The starting design is a helical minibinder of 68 residues, set against aspartate 1-decarboxylase from Bacteroidota. Every structure here is predicted, and effects on binding are judged from computed interfaces rather than measured.

Target sequence: MHHNILKAKIHTVRVTEANVKYKGSITIDEDLLDAAKIKKYEQLYINNASNGSRIMTYVLPGKRGSGEVCMNGGAALHAKEGDIVHVLAFCSLSDEELDKHIPLVVFTDENNHIESIEEYL

Starting design: MRSIEEIKARLKELAGEGDVFVMAYVNRRFKSPEEAERVALRAARQVAEENREEVVRLLLEAVEAERQ

Predicted starting complex, target first:
């Protein structure tokens, strides 16, 4: 049996741009994606702590070191520049894999740069 | 002074579990030398203790190499 389990969380990032005219997605500094082990095009849930919105979208890598978090297209209807969001990634695990699995949390500073990576024990 | 590519290669050898923090440092820009030093010390704390001093030197060297 397979289960959808939290893989990683990026806690917290500040939306740097919201543009409805871009293709629907979220663009995130690739250094943050590497820290969370999130791949290009991966499905993400975005929880907006500023307005309570929750959406699902896919991710595109942003310029490394930029701190970019851009809500694109339809995602931009659910956030604006300056909003605080949590980024959640899930994975499919077998019953056997669950015993070894420990989700990661990436904490960032006020400019969306990595500060620490913690295990969700 | 070594090239940015040489600095990155050496950093990868030293970083171990701190690799993500060290490489993220190299990819960003800093507003002042003081900020660059503070963040370098923070990143190096993610690296094995015996390598921290060399990692700090390489991180600061990388900042200088990017300015050229």
């Amino acid at each position: 049996m397979h289960h959808n389990i939290l893989k990683a969380k990026i806690h917290t990032v500040r939306v740097t741009e919201a543009n409805v005219k871009y293709k629907g997605s979220i663009t995130i500094d690739e250094d943050l994606l590497d820290a969370a082990k999130i791949k290009k095009y991966e499905q993400l849930y975005i929880n907006n702590a500023s307005n309570g919105s929750r959406i699902m979208t896919y991710v595109l890598p942003g310029k490394r070191g930029s701190g970019e978090v851009c809500m694109n297209g339809g995602a931009a209807l659910h956030a604006k520049e300056g909003d605080i969001v949590h980024v959640l990634a899930f994975c499919s695990l077998s019953d056997e894999e669950l015993d070894k699995h420990i989700p990661l949390v990436v904490f960032t500073d006020e400019n969306n740069h990595i500060e620490s990576i913690e295990e969700y024990l | 002074m070594r090239s940015i590519e040489e600095i990155k290669a050496r950093l990868k050898e030293l970083a171990g579990e701190g690799d993500v923090f060290v490489m993220a440092y190299v990819n960003r820009r800093f507003k002042s030398p003081e900020e660059a030093e503070r963040v370098a010390l923070r990143a190096a704390r993610q690296v094995a203790e015996e390598n921290r001093e060399e990692v700090v030197r390489l991180l600061l060297e990388a900042v200088e190499a990017e300015r050229q």

The binder's second helix supplies most of the contact. Its V20 rests against target A35, F21 lies across target I114, S116 and I117, and A24 sits against target D31. Binder N27 hydrogen-bonds to that same aspartate and touches target R64. In the following loop, R28 leans on target H113, while R42 in the third helix forms a salt bridge with target E115.

All mutations are in the binder. Each variant is made from and compared with the parent, meaning the best design so far.

## Variant 1: R29→P

R29→P gives a far poorer predicted binder. This arginine, in the loop after the second helix, has no lasting target contact, yet with proline the binder cannot be placed reliably. Proline's backbone restrictions may matter in this parent, but no lost contact explains the result.

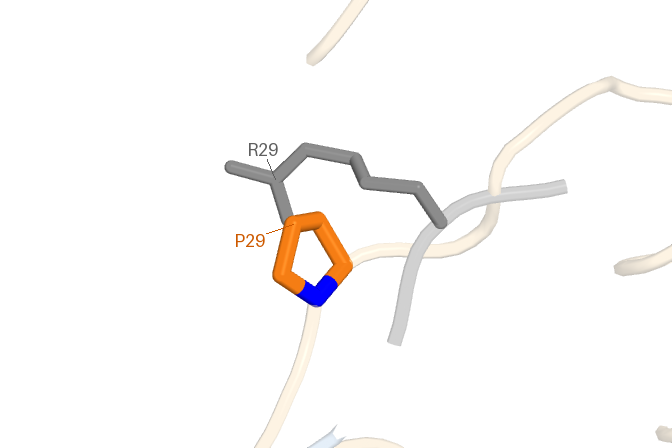
R29→P laid onto the parent's pose, with the old side chain gray and the new one orange; target residues, where close-ups include them, are blue. Dashes in these pictures mark polar contacts in a single prediction; the text counts only contacts that most of the models share.

## Variant 2: R42→S

With R42→S, the design comes out far behind in the prediction. Serine is short and neutral, so it cannot reproduce the arginine's salt bridge to target E115, and no dependable binding arrangement emerges. The starting design appears to rely on that charge pair.

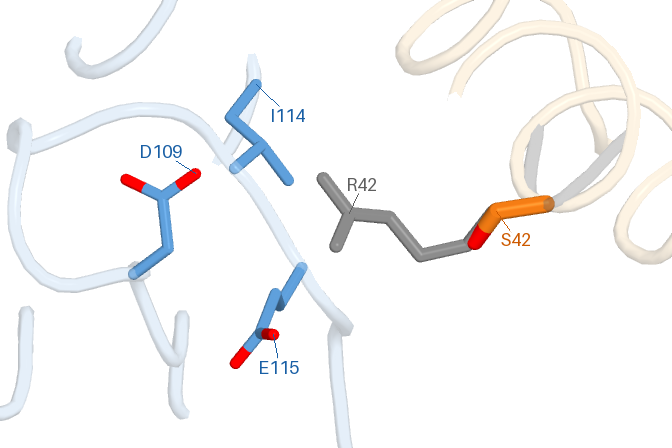
R42→S on the parent's pose, with target D109, I114 and E115.

## Variant 3: A24→L

A24→L is predicted to diminish binding sharply. Alanine's methyl group fits against target D31, whereas the leucine variant finds no convincing fit. The second helix probably approaches too closely here to admit a branched, nonpolar side chain beside a carboxylate.

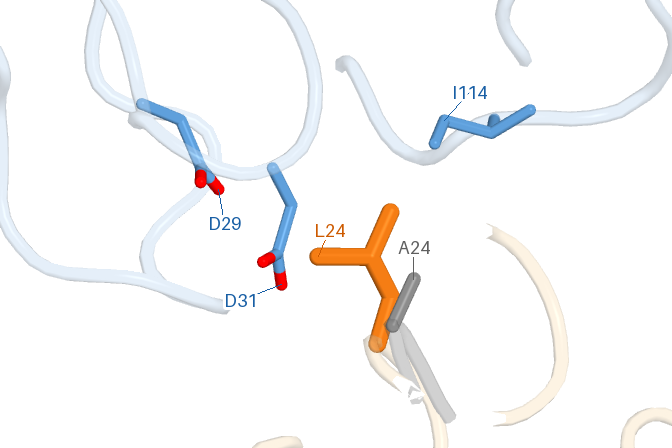
A24→L on the parent's pose, with target D29, D31 and I114.

## Variant 4: F21→W and M23→Y

Together, F21→W and M23→Y make a much poorer predicted binder. In the parent, F21 covers target I114, S116 and I117, while M23 only grazes target D31. With both enlarged, the binder's position becomes uncertain. Crowding is plausible, though either mutation could be responsible.

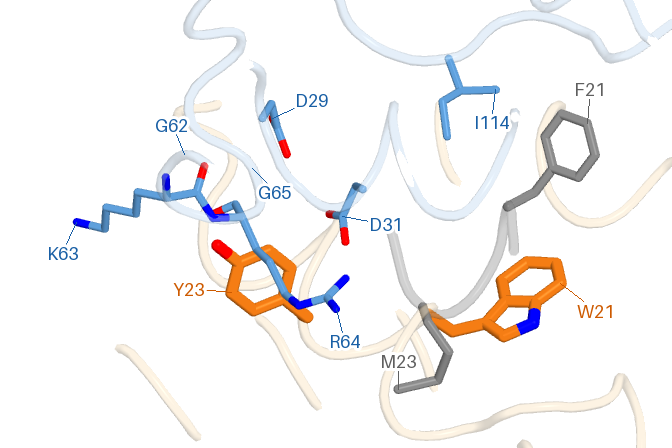
F21→W and M23→Y on the parent's pose, with target residues including D31, R64 and I114.

## Variant 5: E66→K

E66→K comes out ahead in the prediction and is carried forward. Neither residue at this position in the fourth helix keeps contact with the target, so the contacts do not explain the gain. A more positive binder may suit this acidic site at long range.

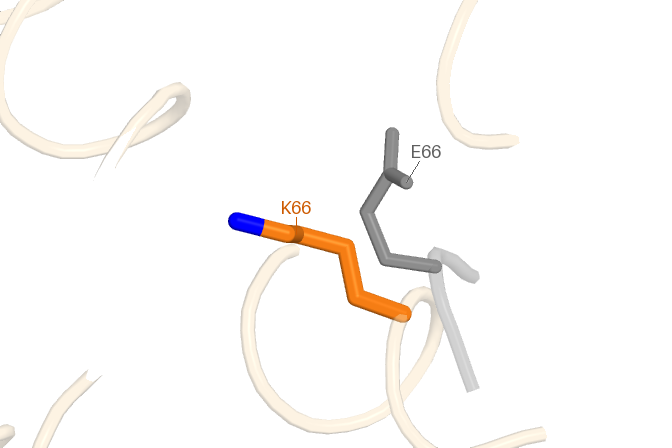
Close-up of E66→K.

## Variant 6: R42→H

The R42→H variant is predicted to bind far more weakly. Arginine both lies against target E115 and pairs with its charge; histidine instead hydrogen-bonds to its backbone. The shorter, mostly neutral ring seems a poor substitute in this setting.

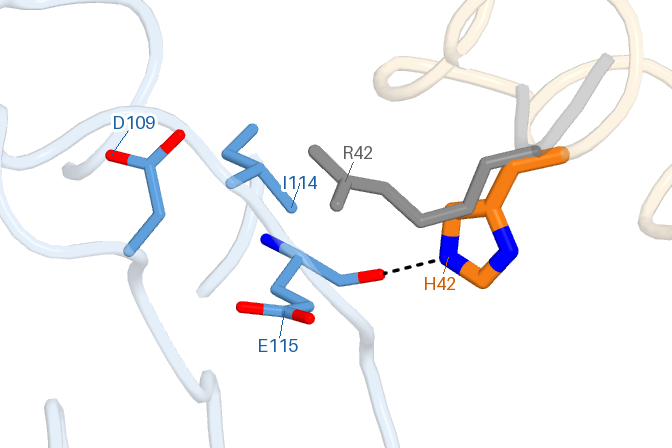
R42→H with target D109, I114 and E115.

## Variant 7: F21→Q and A24→K

Combining F21→Q with A24→K puts the design far behind in the prediction, without a well-defined complex. Glutamine removes the aromatic surface that meets target I114 and I117. Lysine could in principle pair with target D31, but may be too long for the space alanine occupies. Their effects cannot be separated.

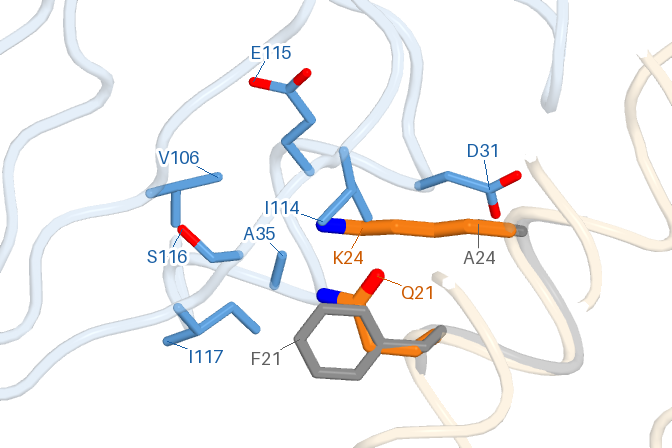
F21→Q and A24→K on the parent's pose, with target residues including D31, I114 and I117.

## Variant 8: R42→S

R42→S, now in the parent carrying K66, is predicted to diminish binding. The salt bridge to target E115 disappears, and serine only brushes that residue. The likely cost is a charge pair given up with almost nothing in exchange.

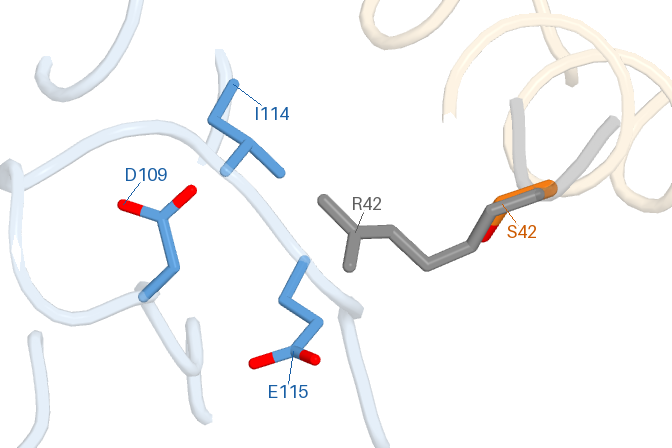
R42→S with target D109, I114 and E115.

## Variant 9: V20→S and R42→S

Pairing V20→S with R42→S yields a better predicted binder, which becomes the parent. Where V20 met target A35, S20 rests against target D34, a plausible neighbor for a small polar group. S42 gives up the salt bridge to target E115 but hydrogen-bonds to its backbone.

Elsewhere, binder F21 gains contact with target E115, and binder K31 forms a salt bridge with target E110. Binder E35 also comes near target D109, a potentially repulsive pairing. Since R42→S alone is unfavorable in the same parent, V20→S makes the difference, perhaps by letting the binder settle differently. Its effect without S42 is untested.

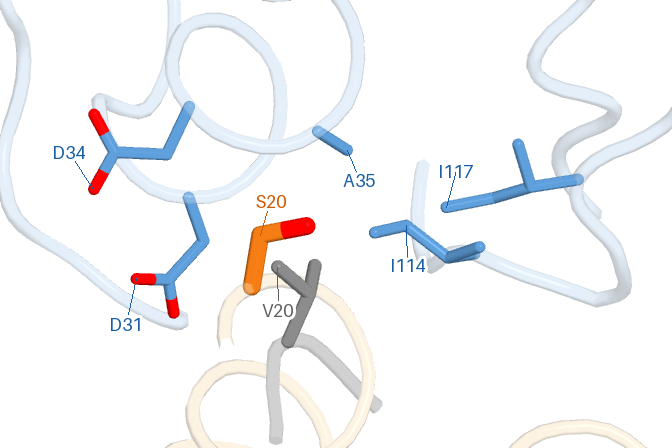
V20→S with target D31, D34, A35, I114 and I117.

## Variant 10: A24→E and Q46→M

A24→E with Q46→M is predicted to weaken binding greatly, and the binder has no reliable placement. Glutamate brings bulk and negative charge to the position facing target D31. In the third helix, methionine removes the amide with which Q46 hydrogen-bonds to the backbone of target I117. Either could be costly.

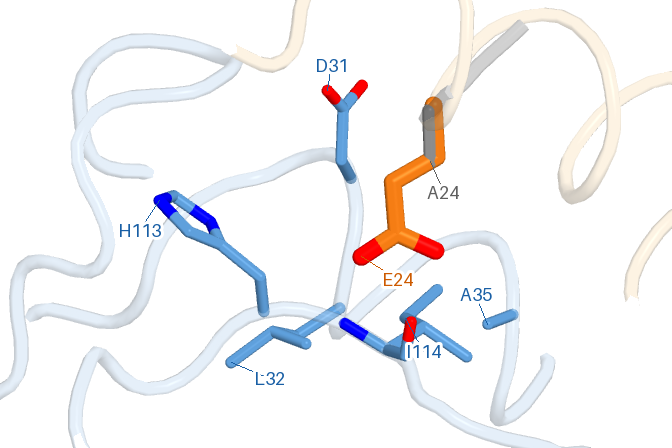
A24→E on the parent's pose, with target residues including D31, A35 and I114.

## Variant 11: S20→Y and V39→L

The variant carrying S20→Y and V39→L falls far behind in the prediction. In the parent, S20 meets target D34, and V39 in the third helix skims target I114. The larger pair leaves the docking uncertain, possibly because one or both hold the helices away from the target.

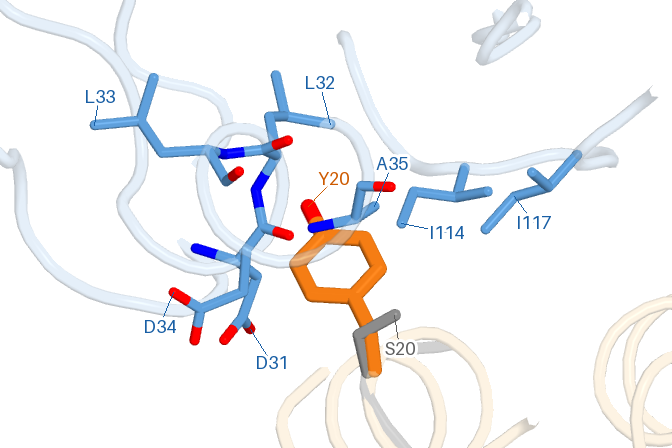
S20→Y on the parent's pose, with target residues including D31, D34 and A35.

## Variant 12: A48→P

A48→P leaves predicted binding about the same and is not retained. Neither alanine nor proline makes a persistent target contact from this loop after the third helix, which appears to tolerate the more rigid residue.

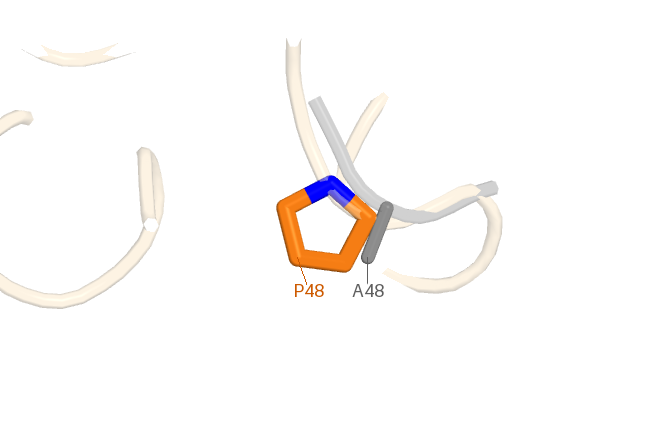
Close-up of A48→P.

## Variant 13: F21→D and K31→V

A much poorer predicted binder results from F21→D and K31→V. Aspartate puts a charge in place of the ring spanning target I114 through I117, and valine cannot keep the loop's salt bridge to target E110. No trustworthy complex emerges, and the blame cannot be apportioned.

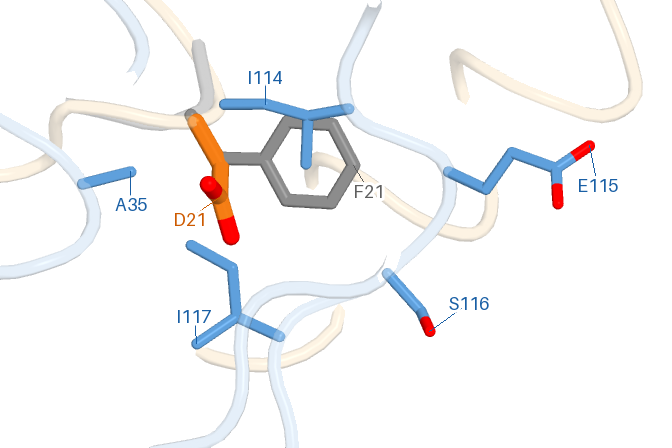
F21→D on the parent's pose, with target A35 and I114 through I117.

## Variant 14: D19→E and M23→R

With D19→E and M23→R, the design is predicted to bind much more weakly, and its orientation is unresolved. Neither of these second-helix positions steadily touches the target in the parent, so the contacts offer no explanation.

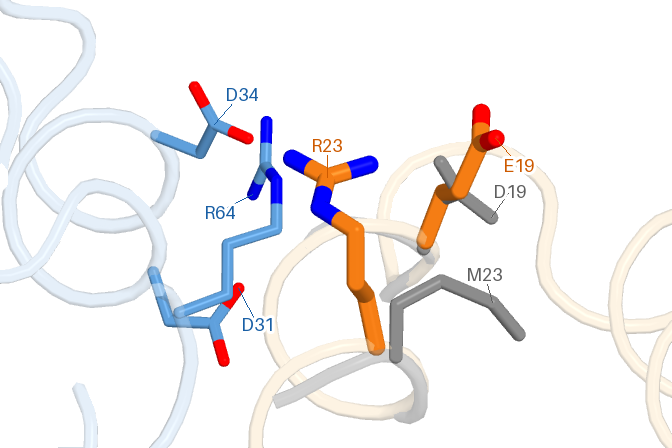
D19→E and M23→R on the parent's pose, with target D31, D34 and R64.

## Variant 15: Q46→W

Q46→W comes out far behind in the prediction. Glutamine's slender amide hydrogen-bonds to the backbone of target I117, whereas tryptophan leaves the binder without a secure fit. Its large, rigid ring probably cannot approach the strand in the same way.

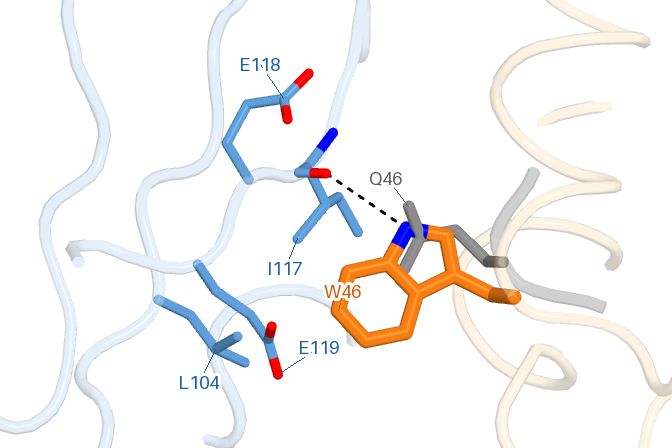
Q46→W with target L104, I117, E118 and E119.

## Variant 16: N27→A and K31→D

N27→A and K31→D together are predicted to diminish binding severely. Alanine cannot make asparagine's hydrogen bond to target D31, and aspartate reverses the charge that paired with target E110. Either change might account for the poorly defined complex.

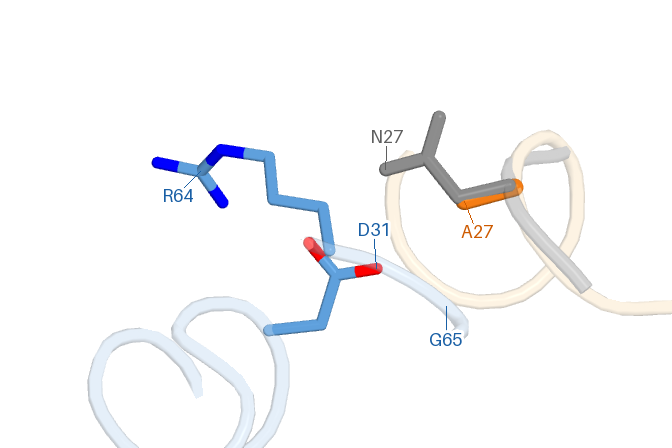
N27→A on the parent's pose, with target D31, R64 and G65.

## Variant 17: R28→P

R28→P makes a far poorer predicted binder, with no clear seat on the target. In this parent, R28 forms a salt bridge with target D109 and lies against target H113. Proline has neither the charge nor the reach, and may also distort the loop.

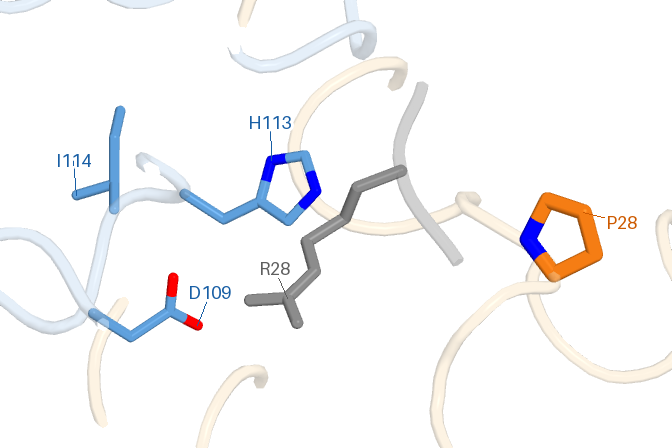
R28→P on the parent's pose, with target D109, H113 and I114.

## Variant 18: R29→P and A48→P

R29→P combined with A48→P is predicted to boost binding, and both are kept. Unlike the arginine it replaces, P29 nestles against target H113; P48 still has no steady partner. Because A48→P alone changes little, P29 is the likelier source of the gain, perhaps steadying the loop as it adds contact. Its opposite effect in the starting design suggests that it depends on the accompanying mutations.

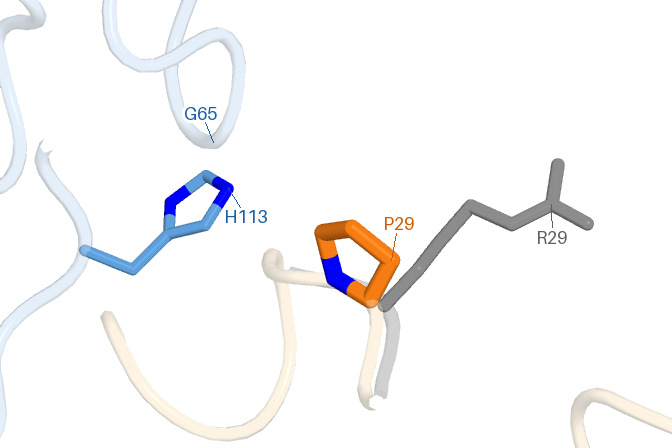
R29→P with target G65 and H113.

## Variant 19: K31→N

The K31→N variant is predicted to bind far more weakly, so the parent stands. Lysine's salt bridge to target E110 gives way to a glancing contact between asparagine and target N111. This single mutation suggests that length and positive charge matter at this loop position.

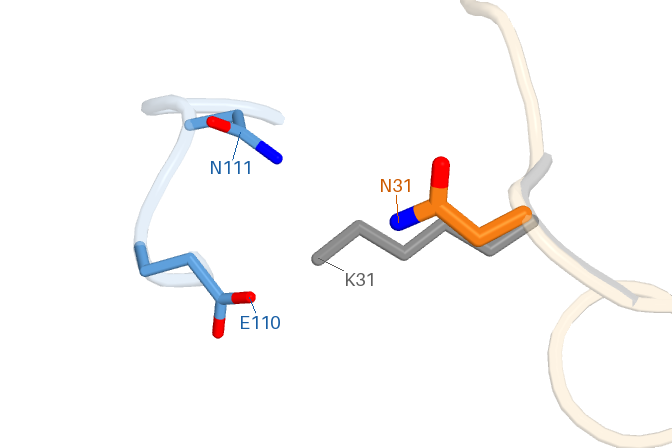
K31→N with target E110 and N111.

## The resulting design

Variant 18 is the best of the series and a far better predicted binder than the start, with a confidently modelled interface. It carries V20→S, R29→P, R42→S, A48→P and E66→K.

Final sequence: MRSIEEIKARLKELAGEGDSFVMAYVNRPFKSPEEAERVALSAARQVPEENREEVVRLLLEAVEAKRQ

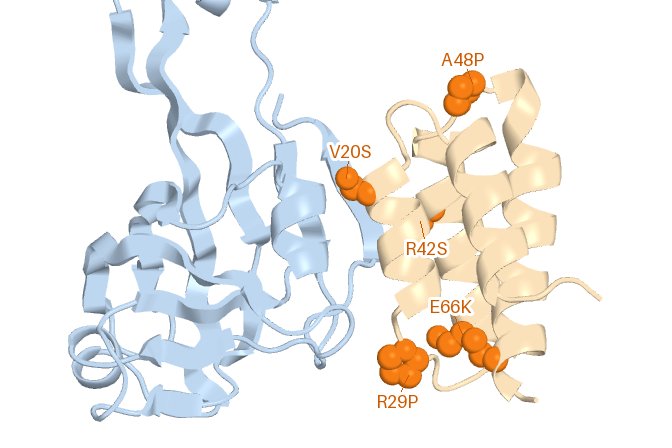
The whole final complex, with the target pale blue, the binder pale orange and side chains that differ from the start as orange spheres.

The predictions favor a close-fitting second helix: phenylalanine at 21 across target I114 through I117, a small residue at 24 against target D31, and an amide at 27 to hydrogen-bond with that aspartate. In the third helix, S42 and Q46 supply hydrogen bonds to the backbone of target E115 and I117. Serine at 42 is favored only alongside serine at 20; with valine there, arginine does better.

Around this center, the predictions favor long, positive side chains facing the target's acids. Binder R28, K31, R38 and R45 pair with target D109, E110, E115 and E118, respectively, although R38 and R45 are never varied. Proline at 29 adds contact with target H113 in the final background.

The changes to avoid are added bulk at binder positions 24 and 46, proline at 28 and loss of the positive charge at 31. Replacing F21 or N27, or enlarging S20, also looks unfavorable in the predictions, though that evidence comes only from paired mutations.